The target was a HIT (histidine triad) domain-containing protein from Streptosporangiales, and the sequence used may represent just one domain of it. The site combined a short strand and its flanking loops near the N-terminus with helical surfaces and the C-terminal tail. The binder was a nanobody of 112 residues.

Target sequence: MIADCFLCRSAAGADDIPWTDRPLWLDPRCGVVLPGMGGLSPGYLLLAPIRHVHSLRTAVASDRSERDFREFVAEVLDFLVRRHGDLTYWEHGGASTENLLPRSACIDHAHLHIVPGFHDLPRPPACQSFPDLASALSDNPEDGAPYLLLGHHKGPCHVGADIGRSQYYRREWAKILGKPDHWDYLVTEDGTNTMRTIDSFFPHRA

Starting nanobody: EVQLVESGGGLVQAGGSLRLSCVASGILSSSNMIAWYRQPPGNERDWVATITSKYTWYADSVKGRFTVSRDNAKNTLYLQMNSLEPEDTATYYCWDIIKEIWGQGTLVTVSS

Modelled complex:
């Protein structure tokens, strides 16, 4: 565990984590799901492996857990689809300098961003397409190059080279929301979206 | 297949306490998320509390009065209810959030 990594601390169940980083779903063999600070919209979630690795492809390739990490990811996505219909997800895979959060030094713990519904974000340039997320994560080129990943649960997953722009898909999502400056974690959030995310995860009515 | 069985309901006077149990048949994994819901007479089921690993989540109406806990060795989830009010009268259910499996419920009646 890396002591300053907010994803490591959440995965470990540390006592002094912010309420935004408390796990909504924790499988200590595989991974964790949490809202995280700076959720741009209701239902915005982070999915991370327990291990501090630098990409989800690395998490799959080096998986020694008793439970296959891809099965955990599939279970989480199926759960979310039952609540939201479709999902849009992305990853900025590989080492990154994009973390602007004042309280966290961890910018390189792999995580998937997940938002409810189908949203037409720009595909990574020169991307390779895969039929699903599990297939995309299983393709692990030995060079370890950074990548952009974008997909939909009811559609293909696209992986292309990192274009060198920090938080690229978070910026694109902020534009779709009509809030183009809100991608920056230094912009103050009042926690309303995080509360709505928690409420949608634990439905008030059955 | 998992089955959930609630117990511990009954009649209690306002201001009193009651402890509900939810026993799961089968093997609970650490990824099983179990929640308490309640259905007041003539109303929809409302969320009460959830336990996810060591973290607990509560509806505002029960914060400070209700405590959820888990005994993995017994495959049992507990709901400790203190300072009960007549508005807490409901059938209480446990629910496997991921598998969407409900228990049969246990009735709690809080008399004035």
């Amino acid at each position: 565990m890396i002591a300053d990594c907010f994803l490591c601390r959440s995965a470990a169940g540390a006592d002094d984590i912010p309420w935004t980083d408390r796990p909504l779903w924790l499988d200590p063999r595989c991974g964790v799901v949490l809202p995280g600070m700076g959720g741009l919209s209701p239902g915005y979630l982070l999915l991370a492996p327990i291990r501090h690795v630098h990409s989800l492809r690395t998490a799959v390739a080096s998986d020694r857990s008793e439970r296959d990490f891809r099965e955990f990811v599939a279970e989480v996505l199926d759960f979310l689809v039952r609540r939201h219909g479709d999902l849009t997800y992305w990853e900025h895979g590989g080492a990154s300098t994009e973390n602007l959060l004042p309280r966290s030094a961890c910018i390189d713990h792999a995580h998937l961003h997940i938002v409810p519904g189908f949203h037409d974000l720009p595909r990574p340039p020169a991307c390779q397409s895969f039929p699903d997320l599990a297939s995309a994560l299983s393709d692990n080129p030995e060079d370890g190059a950074p990548y952009l990943l974008l997909g939909h649960h009811k559609g293909p997953c696209h992986v292309g080279a990192d274009i060198g722009r920090s938080q690229y898909y978070r910026r694109e999502w902020a534009k779709i929301l009509g809030k183009p400056d809100h991608w920056d974690y230094l912009v103050t959030e009042d926690g309303t979206n995080t509360m709505r995310t928690i409420d949608s995860f634990f439905p008030h009515r059955a | 297949e998992v089955q959930l069985v609630e117990s511990g309901g009954g009649l209690v006077q306002a201001g009193g306490s009651l402890r509900l149990s939810c026993v799961a048949s089968g093997i609970l994994s650490s990824s099983n998320m179990i929640a308490w819901y309640r259905q007041p007479p003539g109303n929809e089921r409302d969320w009460v509390a959830t336990i996810t690993s060591k973290y607990t989540w509560y509806a505002d109406s029960v914060k400070g009065r209700f405590t959820v806990s888990r005994d993995n060795a017994k495959n049992t989830l507990y709901l400790q209810m203190n300072s009960l009010e007549p508005e807490d009268t409901a059938t209480y259910y446990c629910w496997d959030i991921i598998k969407e499996i409900w228990g049969q419920g246990t009735l709690v009646t809080v008399s004035s």

Residues were numbered sequentially along each chain, without an antibody numbering scheme. All structures and outcomes described here were predicted by computation, and none was measured. Each variant carried one edit to the nanobody and was compared with the reference, the best design up to that point, beginning with the starting sequence.

## Variant 1: Y55E

Y55E, in CDR2, ranked worse than the starting design. The tyrosine had rested against target G13, I17, R22 and P23 and formed a hydrogen bond to the backbone of A14. With glutamate, no reliable complex could be modelled. A smaller, charged side chain probably could not replace the broad surface that the ring offered this loop.

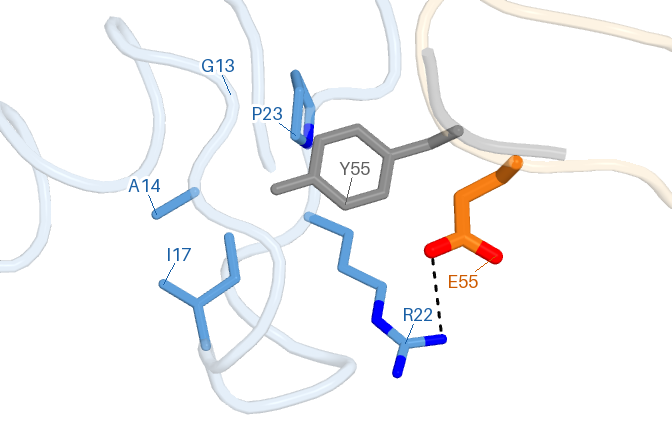
Y55E beside target G13, A14, I17, R22 and P23, with the old side chain in gray, the new one in orange and target residues in blue. Here and below, any dashes link polar atoms that lie close in one sampled model; the text follows the consensus of the predictions, so the two can differ.

## Variant 2: M33R

The CDR1 edit M33R was predicted to be harmful. Methionine had lain against the aromatic side chains of target W25 and F201, whereas the arginine variant found no dependable placement on the target. Fitting a long, charged group into this nonpolar patch was probably costly.

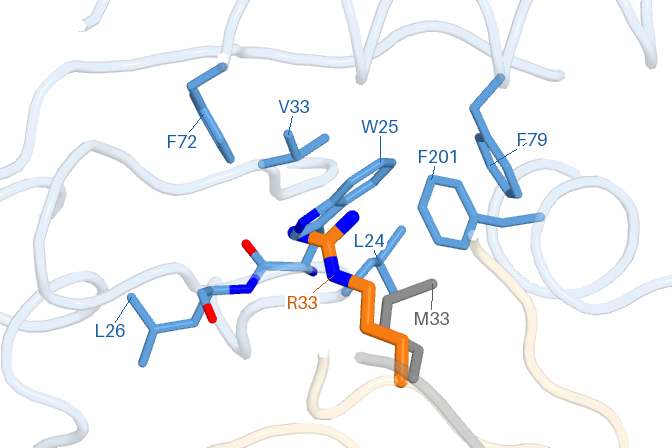
M33R laid onto the earlier design's pose, near target L24, W25, L26 and F201.

## Variant 3: I98F

I98F, in CDR3, scored below the reference. Isoleucine had touched target W25, E75 and F79, while its backbone hydrogen-bonded to R82. Phenylalanine kept the position hydrophobic, yet the binding mode became uncertain, suggesting that a large, flat ring suited the space less well than a compact, branched chain.

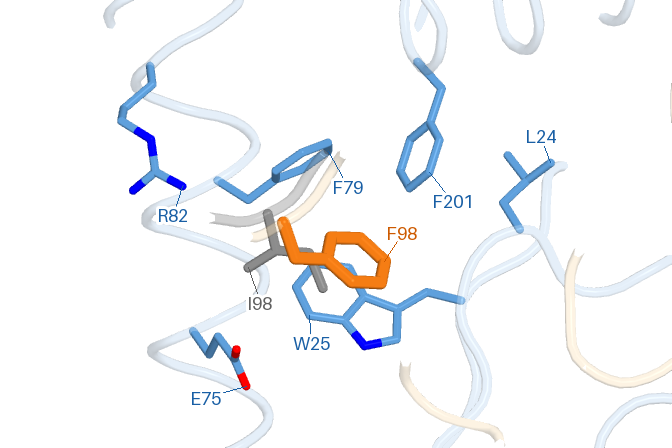
I98F with target W25, E75, F79 and R82.

## Variant 4: T52V

With T52V in CDR2, the nanobody was predicted to bind far more tightly. Threonine had hydrogen-bonded to the backbone of target P23 and touched L24 and F202. Valine gave up that bond and sat against L24 and W25. The two side chains have nearly the same shape, but valine carries a methyl group in place of the hydroxyl. In these hydrophobic surroundings, burying a methyl was apparently worth more than keeping the hydrogen bond. The T52V design became the reference.

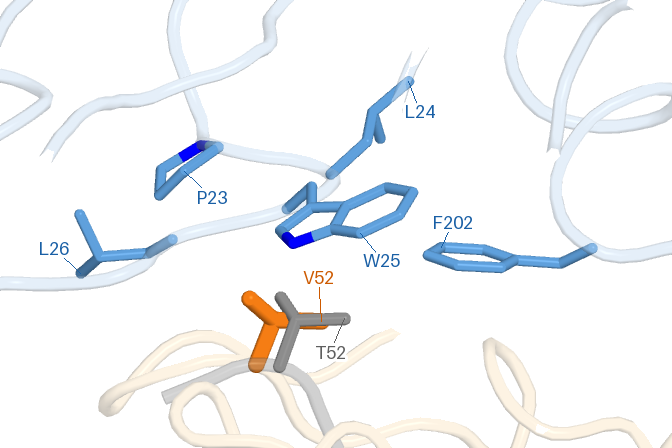
T52V with target P23, L24, W25 and F202.

## Variant 5: K54H

K54H, also in CDR2, ranked level with the reference. Histidine preserved the lysine's contact with target G13, including the hydrogen bond to its backbone, and replaced the salt bridge to D15 with a hydrogen bond. Elsewhere, nanobody W95 lost contact with target P23's distant counterpart in the tail, P203. A polar partner for the loop seemed sufficient here, even without a full positive charge. Lysine was retained.

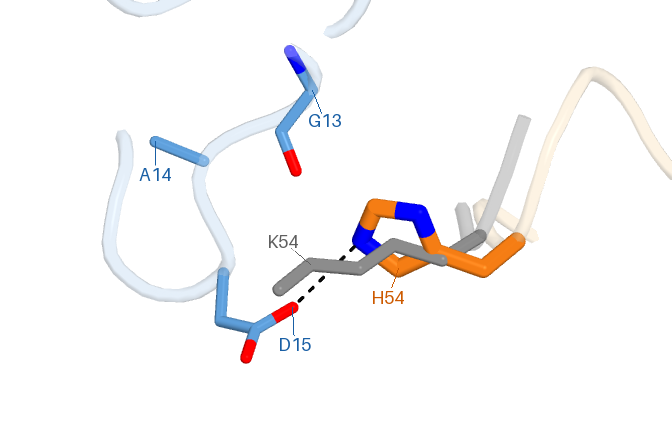
K54H with target G13, A14 and D15.

## Variant 6: I34L

The CDR1 edit I34L was predicted to be harmless, though it brought no gain. Neither isoleucine nor leucine made a lasting contact with the target, so this conservative exchange presumably left the binding surface much as it was. The edit was not carried forward.

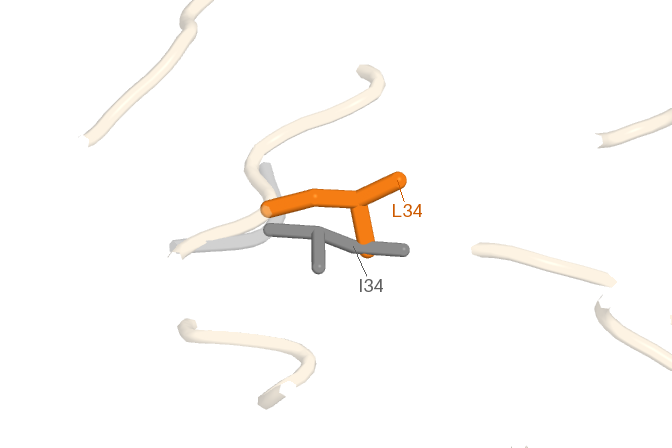
I34L, with no target residue close enough to be drawn.

## Variant 7: Y55M

Y55M scored far below the reference. In the T52V design, the CDR2 tyrosine hydrogen-bonded to the backbones of target G13 and A14 and lay across G13, I17, R22 and P23. Methionine kept only the contact with R22, and neighbouring nanobody K54 also lost its hydrogen bond to G13. A flexible chain with neither ring nor hydroxyl seemed unable to hold the two loops together.

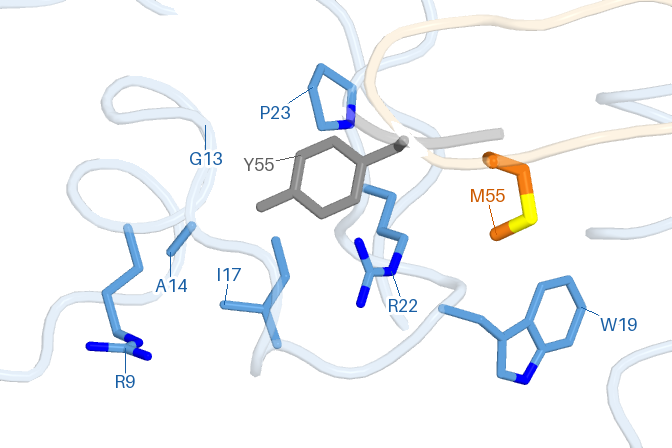
Y55M with target G13, A14, I17, R22 and P23.

## Variant 8: V52Q

Introducing V52Q into CDR2 gave a design that ranked worse. Valine had touched target L24 and W25, but glutamine reached only W25. Elsewhere, nanobody Y37 gained contact with target P203 and the backbone of nanobody T56 formed a hydrogen bond to target R22, while nanobody I98 parted from target E75. The gains did not compensate, probably because a longer, polar side chain now occupied a snug hydrophobic position.

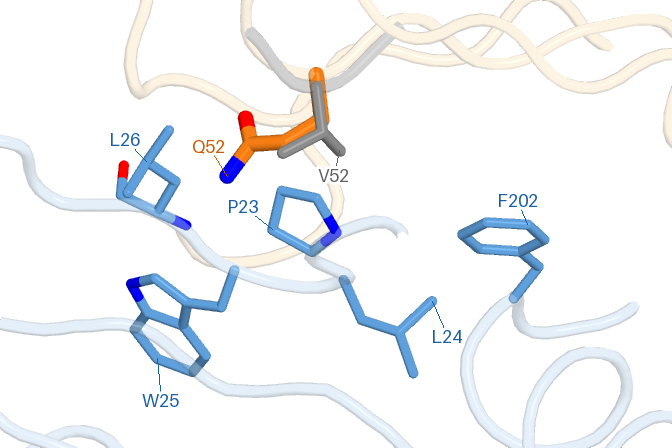
V52Q with target P23, L24, W25 and F202.

## Variant 9: S30P

S30P, in CDR1, scored about the same as the reference. Serine had only grazed target D27 and R29, whereas proline settled against D27 and P28. Closer contact at this apparently peripheral position did not translate into a better design, and serine stayed.

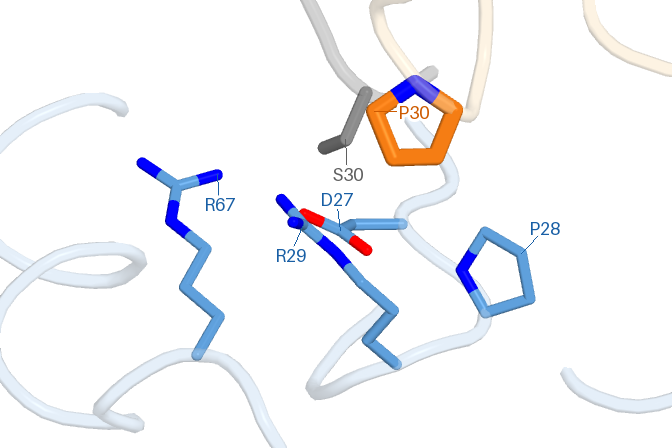
S30P with target D27, P28 and R29.

## Variant 10: Y55D

Y55D was predicted to be very harmful, and the variant could not be placed on the target with confidence. Aspartate is too short to cover the surface from target G13 to P23 as tyrosine did, and it cannot normally donate a hydrogen bond to a backbone carbonyl. As with glutamate, any attraction to nearby target R22 seemed insufficient to make up for the ring.

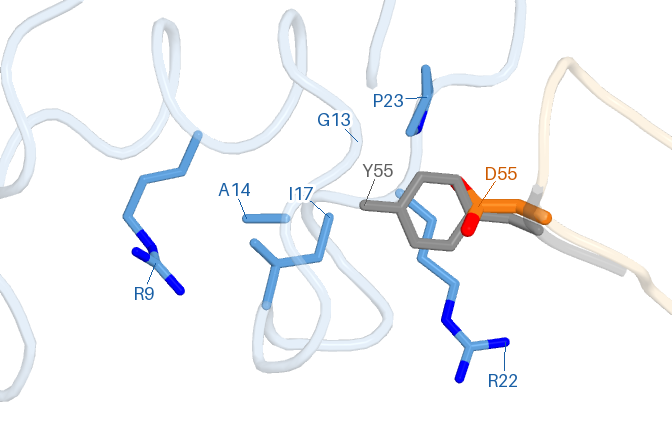
Y55D laid onto the earlier design's pose, near target G13, A14, I17, R22 and P23.

## Variant 11: Y55L

Y55L ranked far worse than the reference. Leucine offered a nonpolar surface for target I17 and P23, but it lacked the tyrosine's flat face and the hydroxyl that reached the G13 and A14 backbones. No convincing complex emerged. Together with the methionine result, this suggested that hydrophobicity alone was not enough.

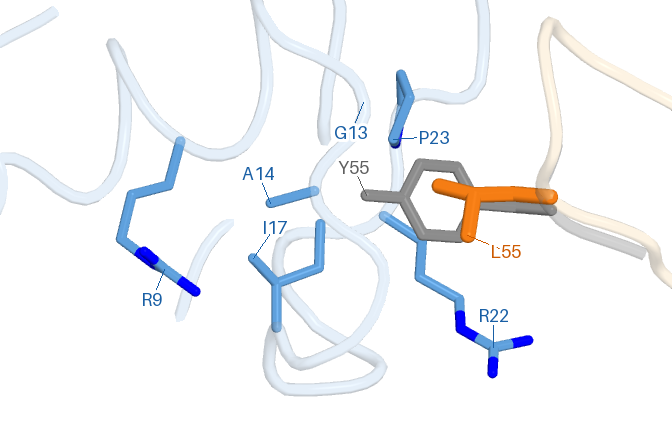
Y55L with target G13, A14, I17, R22 and P23.

## Variant 12: Y55R

The Y55R variant was predicted to bind much more weakly. Arginine has the length and the hydrogen-bond donors to reach a backbone, but no well-defined arrangement replaced the tyrosine's hold on the target loop. Its flexibility and a positive charge close to target R22 may both have counted against it.

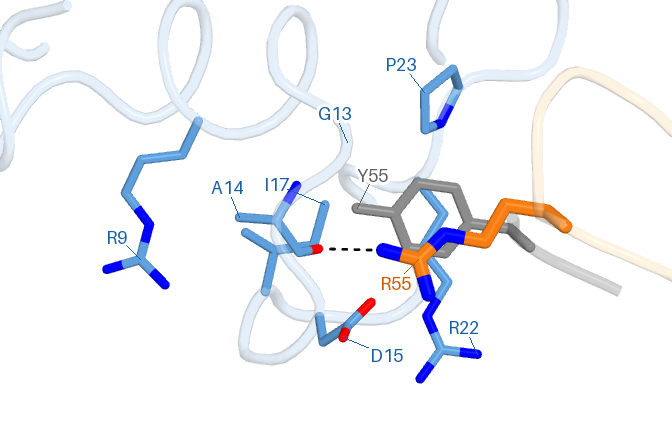
Y55R with target G13, A14, D15, I17, R22 and P23.

## Variant 13: M33P

M33P, in CDR1, scored far above the reference. Methionine had touched target L24, W25 and F201, while proline lay against W25 and F202. The backbone of nanobody T56 gained a hydrogen bond to target R22, and nanobody I98 lost contact with target E75. Those two shifts had also accompanied V52Q, so they were unlikely to explain the gain by themselves. Proline's compact ring stacks well against aromatic side chains and restricts the backbone, so it may have improved the fit while steadying CDR1. The T52V/M33P design became the reference.

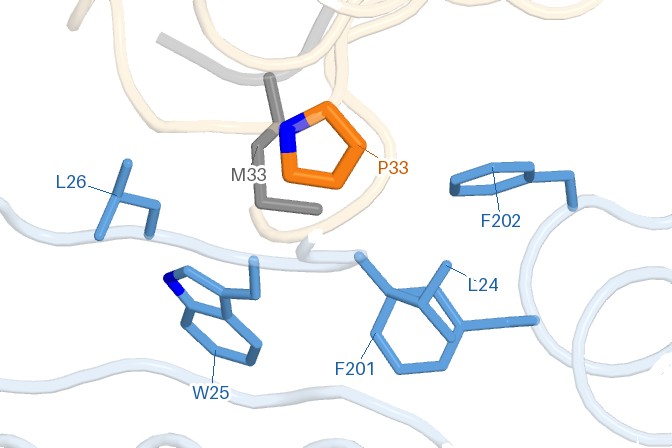
M33P with target L24, W25, F201 and F202.

## Variant 14: P33F

P33F ranked far below the new reference. Phenylalanine kept the proline's contact with target W25 but lost the one with F202, and a gained contact between nanobody K54 and target G13 did not offset this. An aromatic patch on the target evidently need not call for an aromatic partner. The small size or backbone restraint of proline probably mattered more.

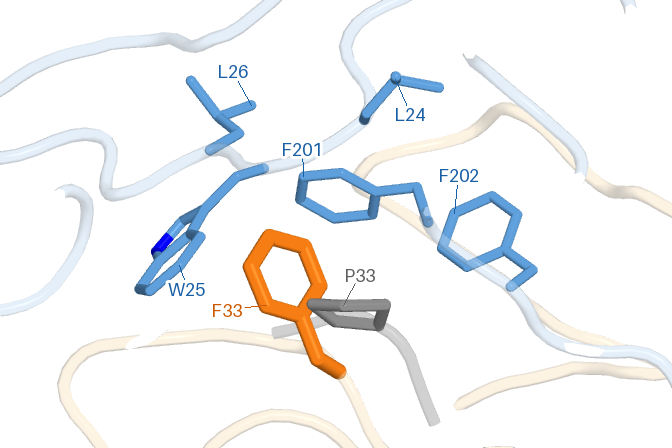
P33F with target W25, F201 and F202.

## Variant 15: I98T

The CDR3 edit I98T was predicted to weaken binding. Threonine retained the contact with target W25 and the backbone hydrogen bond to R82, but no longer reached F79. Nanobody T56 also lost its backbone bond to target R22. Since both the smaller, polar threonine and the larger phenylalanine had fallen short, this position appeared to favor a medium-sized aliphatic side chain.

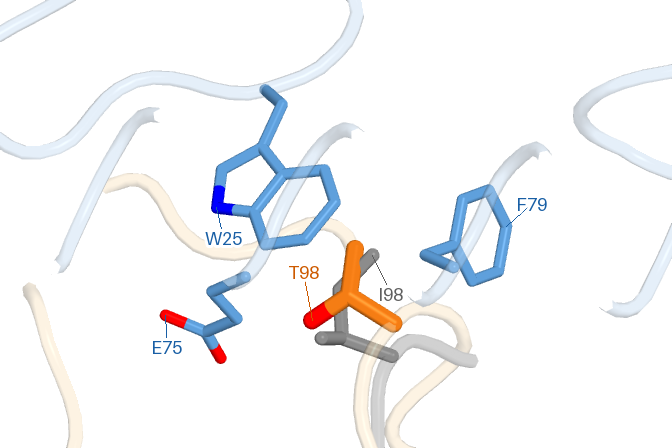
I98T with target W25, E75 and F79.

## Variant 16: I97A

I97A, at the adjacent CDR3 position, scored below the reference. Isoleucine had nestled against target F79 and F202, whereas alanine merely brushed F79, R83 and F201. Although nanobody K54 gained contact with target G13, trimming the side chain to a methyl group probably left a hydrophobic hollow underfilled.

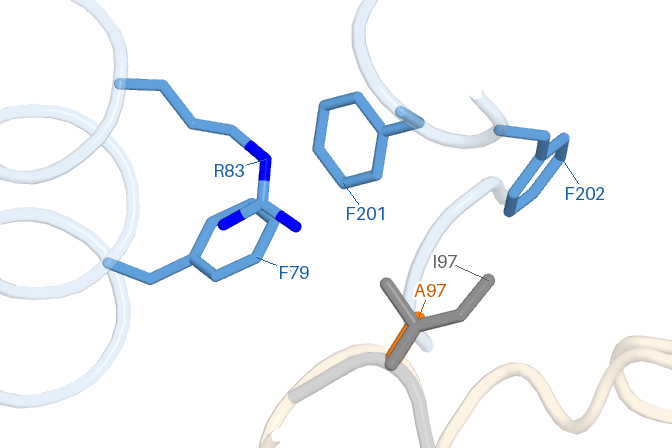
I97A with target F79, R83, F201 and F202.

## Variant 17: V52F

V52F was predicted to be strongly harmful. In this reference, the CDR2 valine fitted against target L24 and F202, and with phenylalanine the modelled complex was no longer trustworthy. The ring was probably too bulky. Taken with threonine and glutamine, the result suggested that this position needed to be both small and nonpolar.

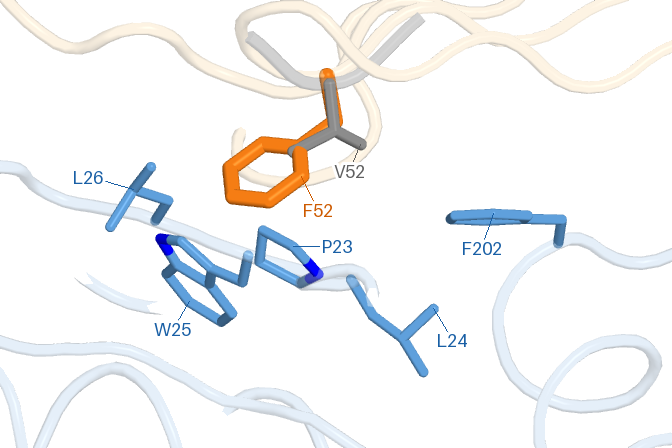
V52F laid onto the earlier design's pose, near target L24, W25 and F202.

## Variant 18: Y55R

Y55R, now made in the T52V/M33P design, again ranked far worse. The tyrosine had still been hydrogen-bonded to the target G13 and A14 backbones and in contact with I17, R22 and P23, and arginine again left the binding mode unresolved. The improvement in CDR1 had apparently not relieved the dependence on Y55.

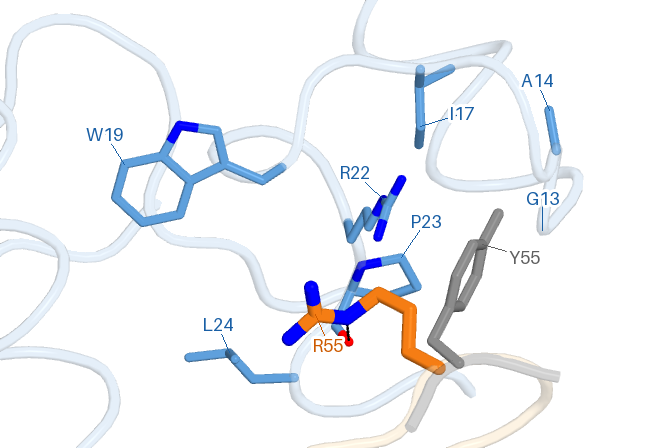
Y55R with target G13, A14, I17, R22 and P23.

## The final design

The best design overall was T52V/M33P, which ranked far better than the start and had a confidently predicted interface.

Final nanobody: EVQLVESGGGLVQAGGSLRLSCVASGILSSSNPIAWYRQPPGNERDWVATIVSKYTWYADSVKGRFTVSRDNAKNTLYLQMNSLEPEDTATYYCWDIIKEIWGQGTLVTVSS

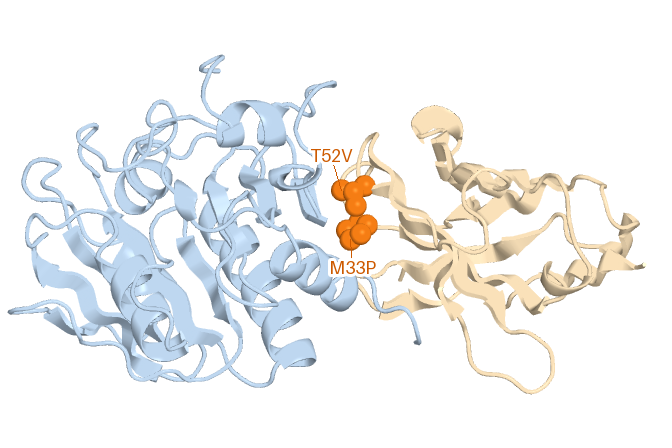
The whole final complex, with the target in pale blue, the nanobody in pale orange and the side chains that differ from the start as orange spheres.

The predictions favored close-fitting nonpolar side chains against the patch formed by target L24, W25, F79 and F202. On the nanobody, this meant proline at position 33, valine at 52 and isoleucine at 97 and 98. They also strongly favored tyrosine at 55, whose ring and hydroxyl engaged the target loop from G13 to P23, although no other aromatic residue was tried there. Position 54 accepted lysine or histidine as a partner for target G13 and D15, and positions 30 and 34 tolerated the substitutions tried.

Other modelled contacts were not tested by edits. Nanobody S31 hydrogen-bonded to target L26, T50 and W57 helped cover target F202, and E100 formed a salt bridge with target R82. Framework residues Y37, R45, D46 and W47 held the target's tail, from P203 to A206, through hydrogen bonds and a salt bridge.

The changes to avoid, according to the predictions, were phenylalanine at 33, 52 or 98, charged or polar groups in the hydrophobic patch, a shortened side chain at 97, and acidic, basic or aliphatic replacements for Y55.